Biochemist: The target is a DUF429 domain-containing protein from Caldivirga.

Target sequence: MSEPAEAVKLGGVDLSVKRVSGVAEVNDGVLVSRLVESDDEVINELNDASVVAIDAPLSGVGKYRDVDRLMLKMGLKVMPANWRWMIKLSERAIRIKGRLEELGIRVIETHPWSVLHWLNMDLTQLSSKLGVRKLVINGGKDAYDAAVCALVALAYVMGKVRRVTANDGELYLISVED

Starting minibinder: NEYERIERILQYYVKKLNKLVDKIEKMDDEELMEKLAELIEEMKDALKNVDNGKLEEVLEKYYKKIKKLLQ

Structural biologist: Every structure and binding effect here is a computer prediction, not a measurement.

Biochemist: The first step is L10Y, in the binder's first helix. What happens?

Structural biologist: The modelled interaction stays about the same. Leu10 only grazes the target's Pro80, while the larger tyrosine rests against both Pro80 and Lys77. The added contact brings no evident benefit, so the starting design remains the parent, the sequence on which further edits are made.

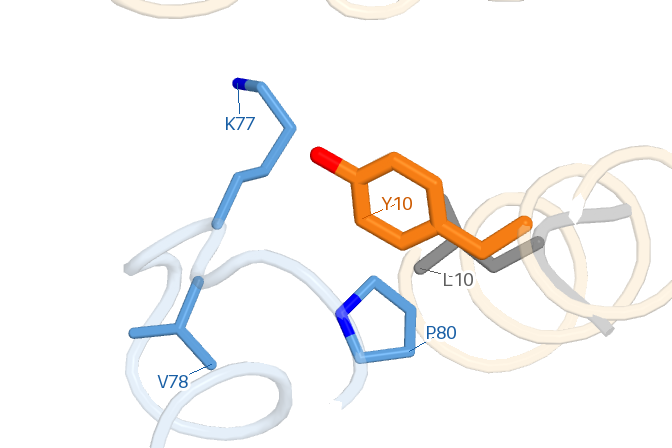
L10Y is shown with the old side chain in gray, the new one in orange, and target residues Lys77, Val78 and Pro80 in blue. Throughout, dashed lines are the polar contacts of just the one model drawn; the text follows the consensus of the predictions, so the two can differ.

Biochemist: What about N49A, in the second helix?

Structural biologist: Predicted binding is essentially unchanged. Asparagine and alanine both just brush the target's Trp113, suggesting that the amide contributes little in this parent. The edit is not kept.

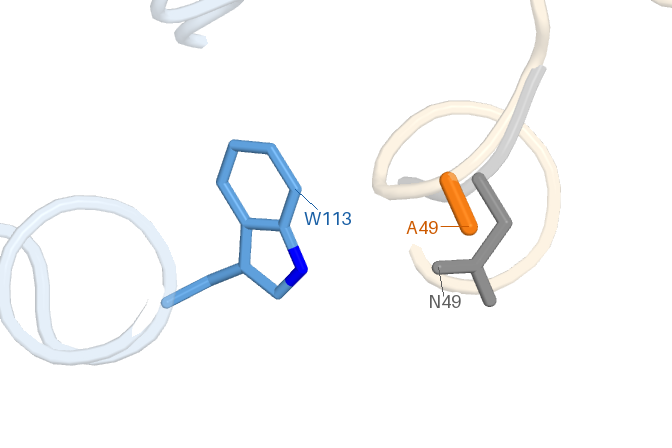
N49A is shown beside the target's Trp113.

Biochemist: And next door, K48Y?

Structural biologist: This design is expected to be a stronger binder, and it becomes the parent. Lys48 lies against the target's Trp113, but also near the like charge of its Lys141. Tyrosine removes that charge, keeps the Trp113 contact and reaches the target's Lys77 and His111, hydrogen bonding to the histidine. Elsewhere, binder Glu30 gains a salt bridge to target Lys18, and the backbone of binder Leu47 bonds to target Lys77. Less repulsion and a fuller fit probably both help.

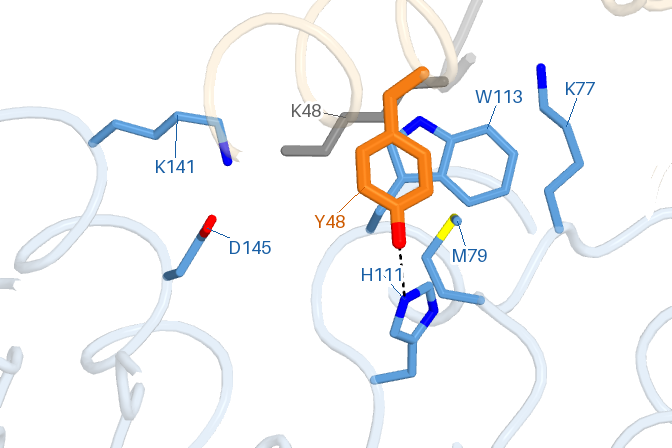
K48Y is shown among target residues Lys77, Met79, His111, Trp113, Lys141 and Asp145.

Biochemist: How does E41S fare, in the same helix?

Structural biologist: The modelled interaction holds level, and the parent stays. Glu41 leans on the target's Arg19, whereas the short serine finds no lasting partner. That contact appears dispensable.

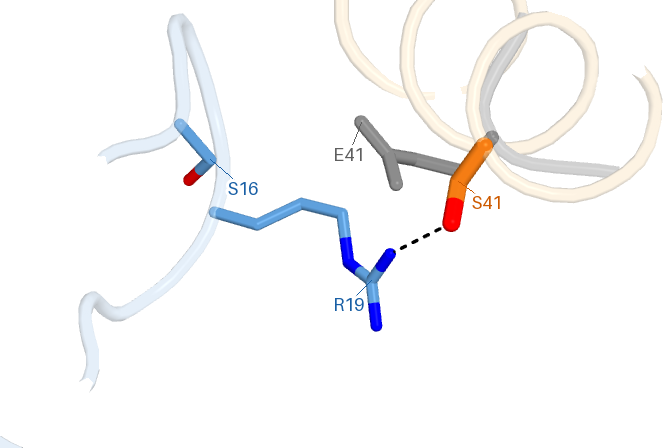
E41S is shown with the target's Ser16 and Arg19.

Biochemist: Back in the first helix, what does N18D do?

Structural biologist: The modelled interaction gets stronger, so Asp18 is carried forward. Asn18 hydrogen bonds to the target backbone at Asn82 and Arg84. Aspartate keeps the Arg84 bond and trades the other for one to the target's Trp83, and its negative charge plausibly suits the neighboring arginine. Binder Leu10 and Val21 also settle against target Pro80 and Trp85, respectively, although some contacts with target Tyr64 and Asn82 disappear.

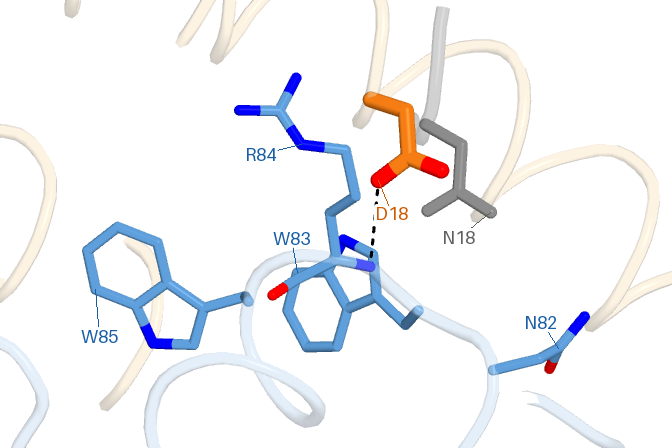
N18D is shown alongside target residues Asn82, Trp83, Arg84 and Trp85.

Biochemist: The next step revisits position 48 with Y48N. What follows?

Structural biologist: It is expected to be a much weaker binder, so Tyr48 stays. In the parent, the ring touches the target's Lys77, Met79, His111 and Trp113. Asparagine retains only Trp113, losing the hydrogen bond to His111, and binder Leu47 loses its backbone bond to Lys77. Since asparagine is also neutral, tyrosine's advantage seems to go well beyond removing lysine's charge.

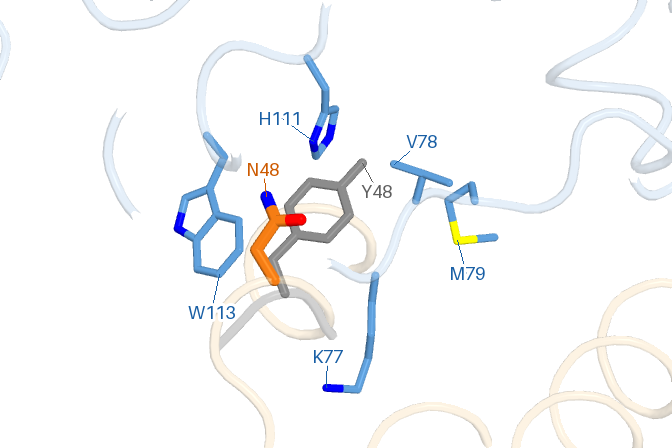
Y48N is shown with target residues Lys77, Val78, Met79, His111 and Trp113.

Biochemist: What about E7D, early in the first helix?

Structural biologist: The modelled interaction gets weaker, and the edit is dropped. Glu7 sits against the target's Tyr64 and forms a salt bridge with its Arg69. Aspartate hydrogen bonds to Tyr64 but loses the bridge. The charge is the same, so being one carbon shorter probably leaves it out of reach.

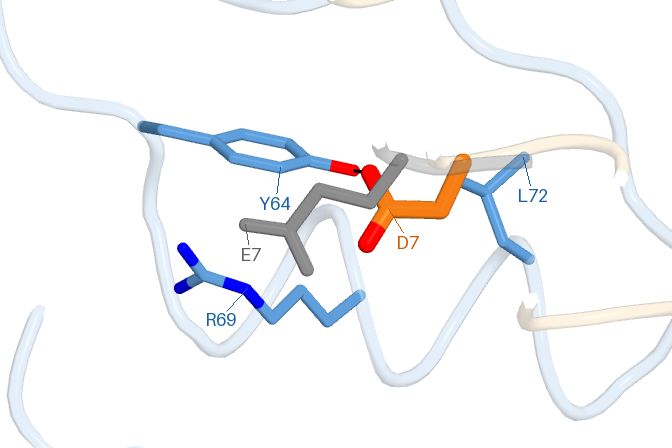
E7D is shown near the target's Tyr64, Arg69 and Leu72.

Biochemist: And N49S, in the second helix?

Structural biologist: No real change in binding is expected, and the parent keeps Asn49. Serine skims the target's Trp113 just as asparagine and alanine do, so this position seems tolerant of small side chains.

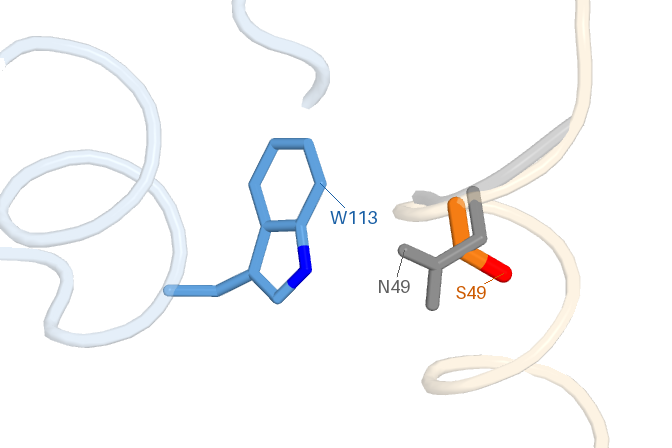
N49S is shown next to the target's Trp113.

Biochemist: What comes of putting a ring at position 7, with E7F?

Structural biologist: A weaker binder is expected, so the parent stands. Phenylalanine lies against both Tyr64 and Arg69 on the target, but cannot reproduce glutamate's salt bridge. Touching the arginine is apparently no substitute for pairing with its charge.

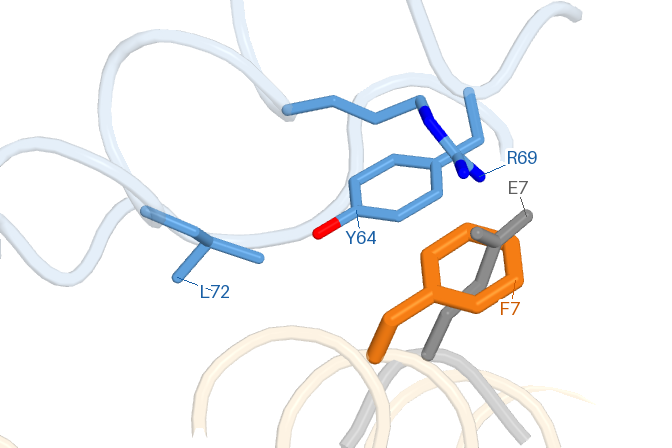
E7F is shown with target residues Tyr64, Arg69 and Leu72.

Biochemist: And an amide there, E7N?

Structural biologist: Again the modelled interaction gets weaker, and Glu7 stays. Like aspartate, asparagine hydrogen bonds to the target's Tyr64 without bridging to its Arg69. All three replacements lose that salt bridge, which suggests the position needs both glutamate's length and its charge.

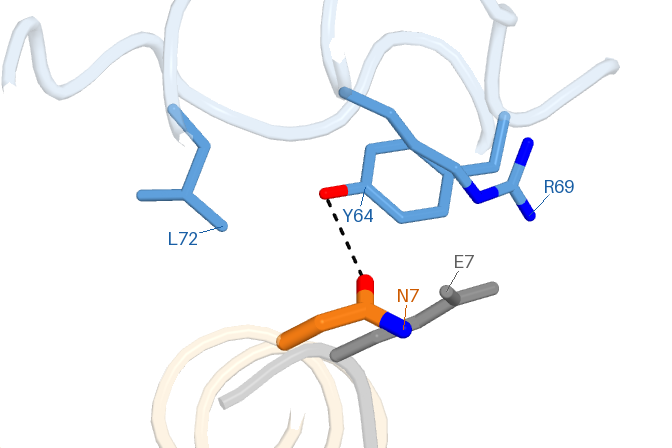
E7N is shown beside the target's Tyr64, Arg69 and Leu72.

Biochemist: How about V14L, midway along the first helix?

Structural biologist: Predicted binding is about equal, so Val14 is retained. Both hydrophobic side chains nestle against the target's Pro80 and Trp83. The larger leucine adds no partner, while binder Leu17 loses touch with Trp83 and binder Asp18 loses its bond to the target's Arg84 backbone, at no clear net cost.

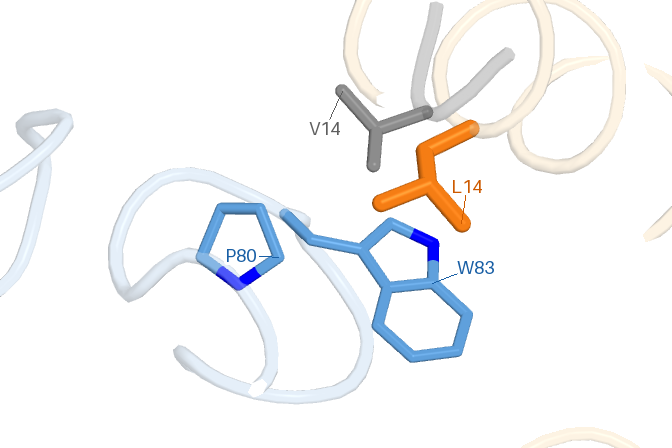
V14L is shown with the target's Pro80 and Trp83.

Biochemist: Near the start of that helix, what does Y3L do?

Structural biologist: The design is expected to be a weaker binder and is set aside. Tyrosine and leucine both contact the target's Leu72 and Lys73. The broader ring may cover them better, but the partners alone don't explain the difference.

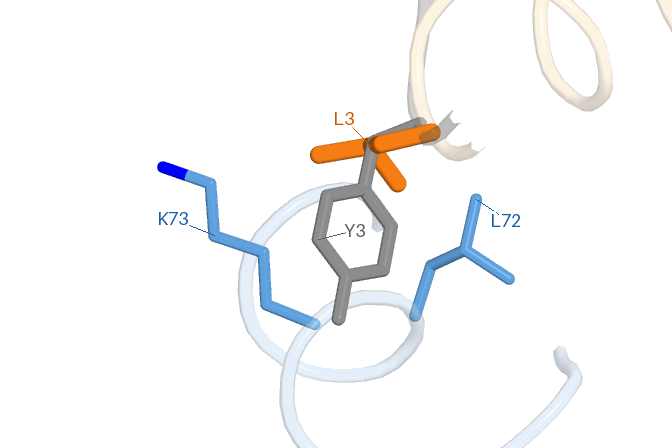
Y3L is shown alongside target residues Leu72 and Lys73.

Biochemist: What happens with E30I, in the second helix?

Structural biologist: The modelled interaction gets weaker, so Glu30 remains. In this parent, glutamate makes only glancing contact with the target's Lys18 and Arg19, and isoleucine has no consistent contact. Opposite charges attract even without close packing, so losing an acid near that basic loop may be the cost.

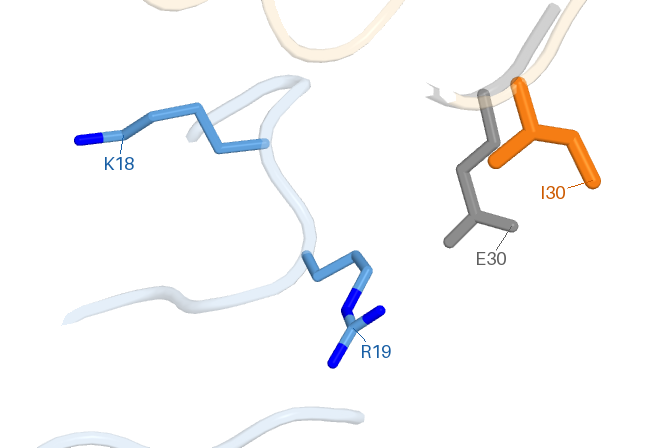
E30I is shown with the target's Lys18 and Arg19.

Biochemist: And K44F, farther along that helix?

Structural biologist: That is expected to be a weaker binder, and the parent is unchanged. Lys44 rests on the target's Met79, and phenylalanine reaches its Trp83 as well. Binder Glu30 gains a salt bridge to target Arg19, but binder Val21 and Tyr48 lose contact with target Trp85 and Met79, respectively. The rigid ring may disturb the surrounding fit.

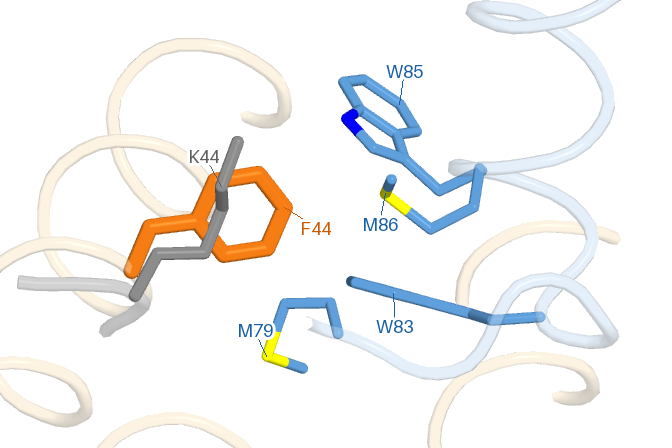
K44F is shown among target residues Met79, Trp83, Trp85 and Met86.

Biochemist: What about V50Q, in the loop after the second helix?

Structural biologist: Here the modelled interaction gets weaker, so Val50 stays. Either residue hydrogen bonds to the target's Lys77 through its own backbone. Binder Tyr48 loses its contact with target Met79, as in several other steps, but the contacts give no clear explanation.

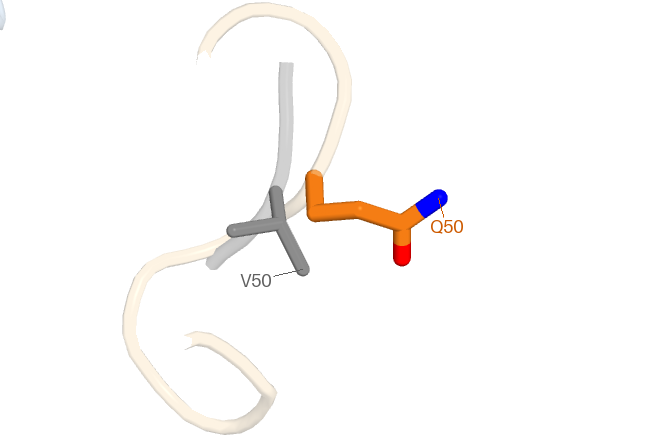
V50Q is shown with no target residue close enough to be drawn.

Biochemist: How does A37E+E41K+K44M fare, with all three edits in the second helix?

Structural biologist: The combination is expected to be a stronger binder and becomes the parent. Ala37 touches only the target's Trp85. Glutamate keeps that contact and extends to the target loop from Ser16 to Arg19, hydrogen bonding to the backbone of Val17, Lys18 and Arg19. Backbone NH groups are natural partners for a carboxylate.

Binder Glu41 has no stable partner in the previous parent, whereas Lys41 hydrogen bonds to target Ser16 and forms a salt bridge with target Asp142, though it also approaches the positive Arg19. Binder Met44 keeps lysine's contact with target Met79 and adds Trp83. Phenylalanine reaches the same pair, but flexible methionine may fit more easily. Because the edits arrive together, none can be credited alone.

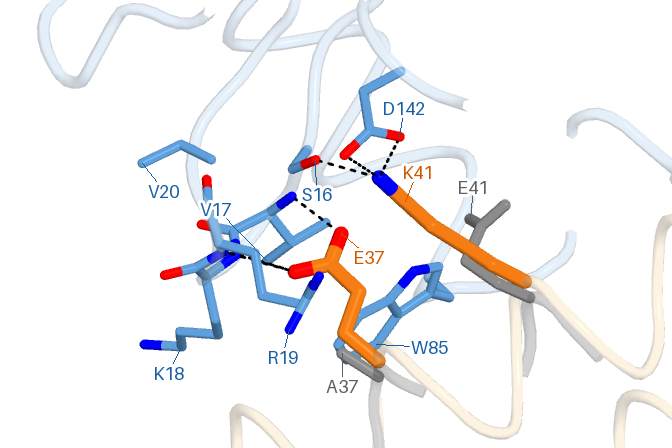
A37E+E41K is shown with target residues Ser16, Val17, Lys18, Arg19, Val20, Trp85 and Asp142.

Biochemist: Which design is best overall?

Structural biologist: The one carrying N18D+A37E+E41K+K44M+K48Y. It is expected to be a much stronger binder than the starting design, and its interface is predicted with confidence.

Final sequence: NEYERIERILQYYVKKLDKLVDKIEKMDDEELMEKLEELIKEMMDALYNVDNGKLEEVLEKYYKKIKKLLQ

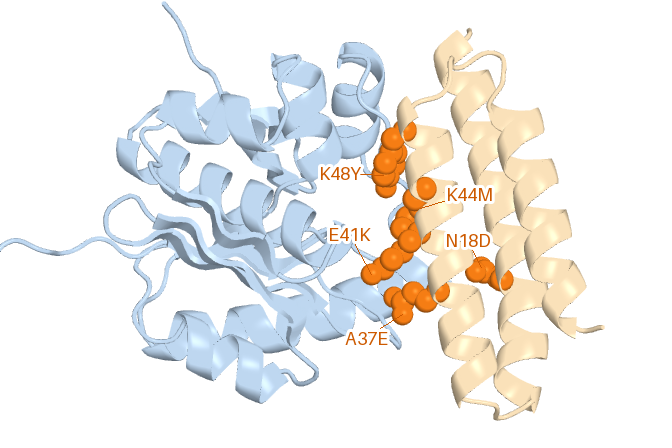
The final complex is shown with the target in pale blue, the binder in pale orange, and side chains that differ from the start as orange spheres.

Biochemist: So what does this target want from a binder?

Structural biologist: The predictions favor a hydrophobic center, with binder Val14, Leu17, Val21, Ile40, Met43, Met44 and Leu47 covering the target's Met79, Pro80, Trp83 and Trp85. Around it, they favor acids facing basic residues: binder Glu7 reaching target Arg69, binder Asp18 and Asp22 beside target Arg84, and binder Glu25 at target Lys88.

Tyrosine is preferred at binder position 3 and especially at 48, where it spans the target's Lys77, His111 and Trp113. Binder Glu37, Lys41 and Met44 are favored as a set, with the first two engaging the target's Ser16 loop and Asp142.

The predictions argue against shortening or neutralizing the binder's Glu7, shrinking either of those tyrosines, or placing isoleucine at 30, phenylalanine at 44 or glutamine at 50. The swaps at 10, 14 and 49 make little difference, and touching more of the target does not by itself strengthen the modelled interaction.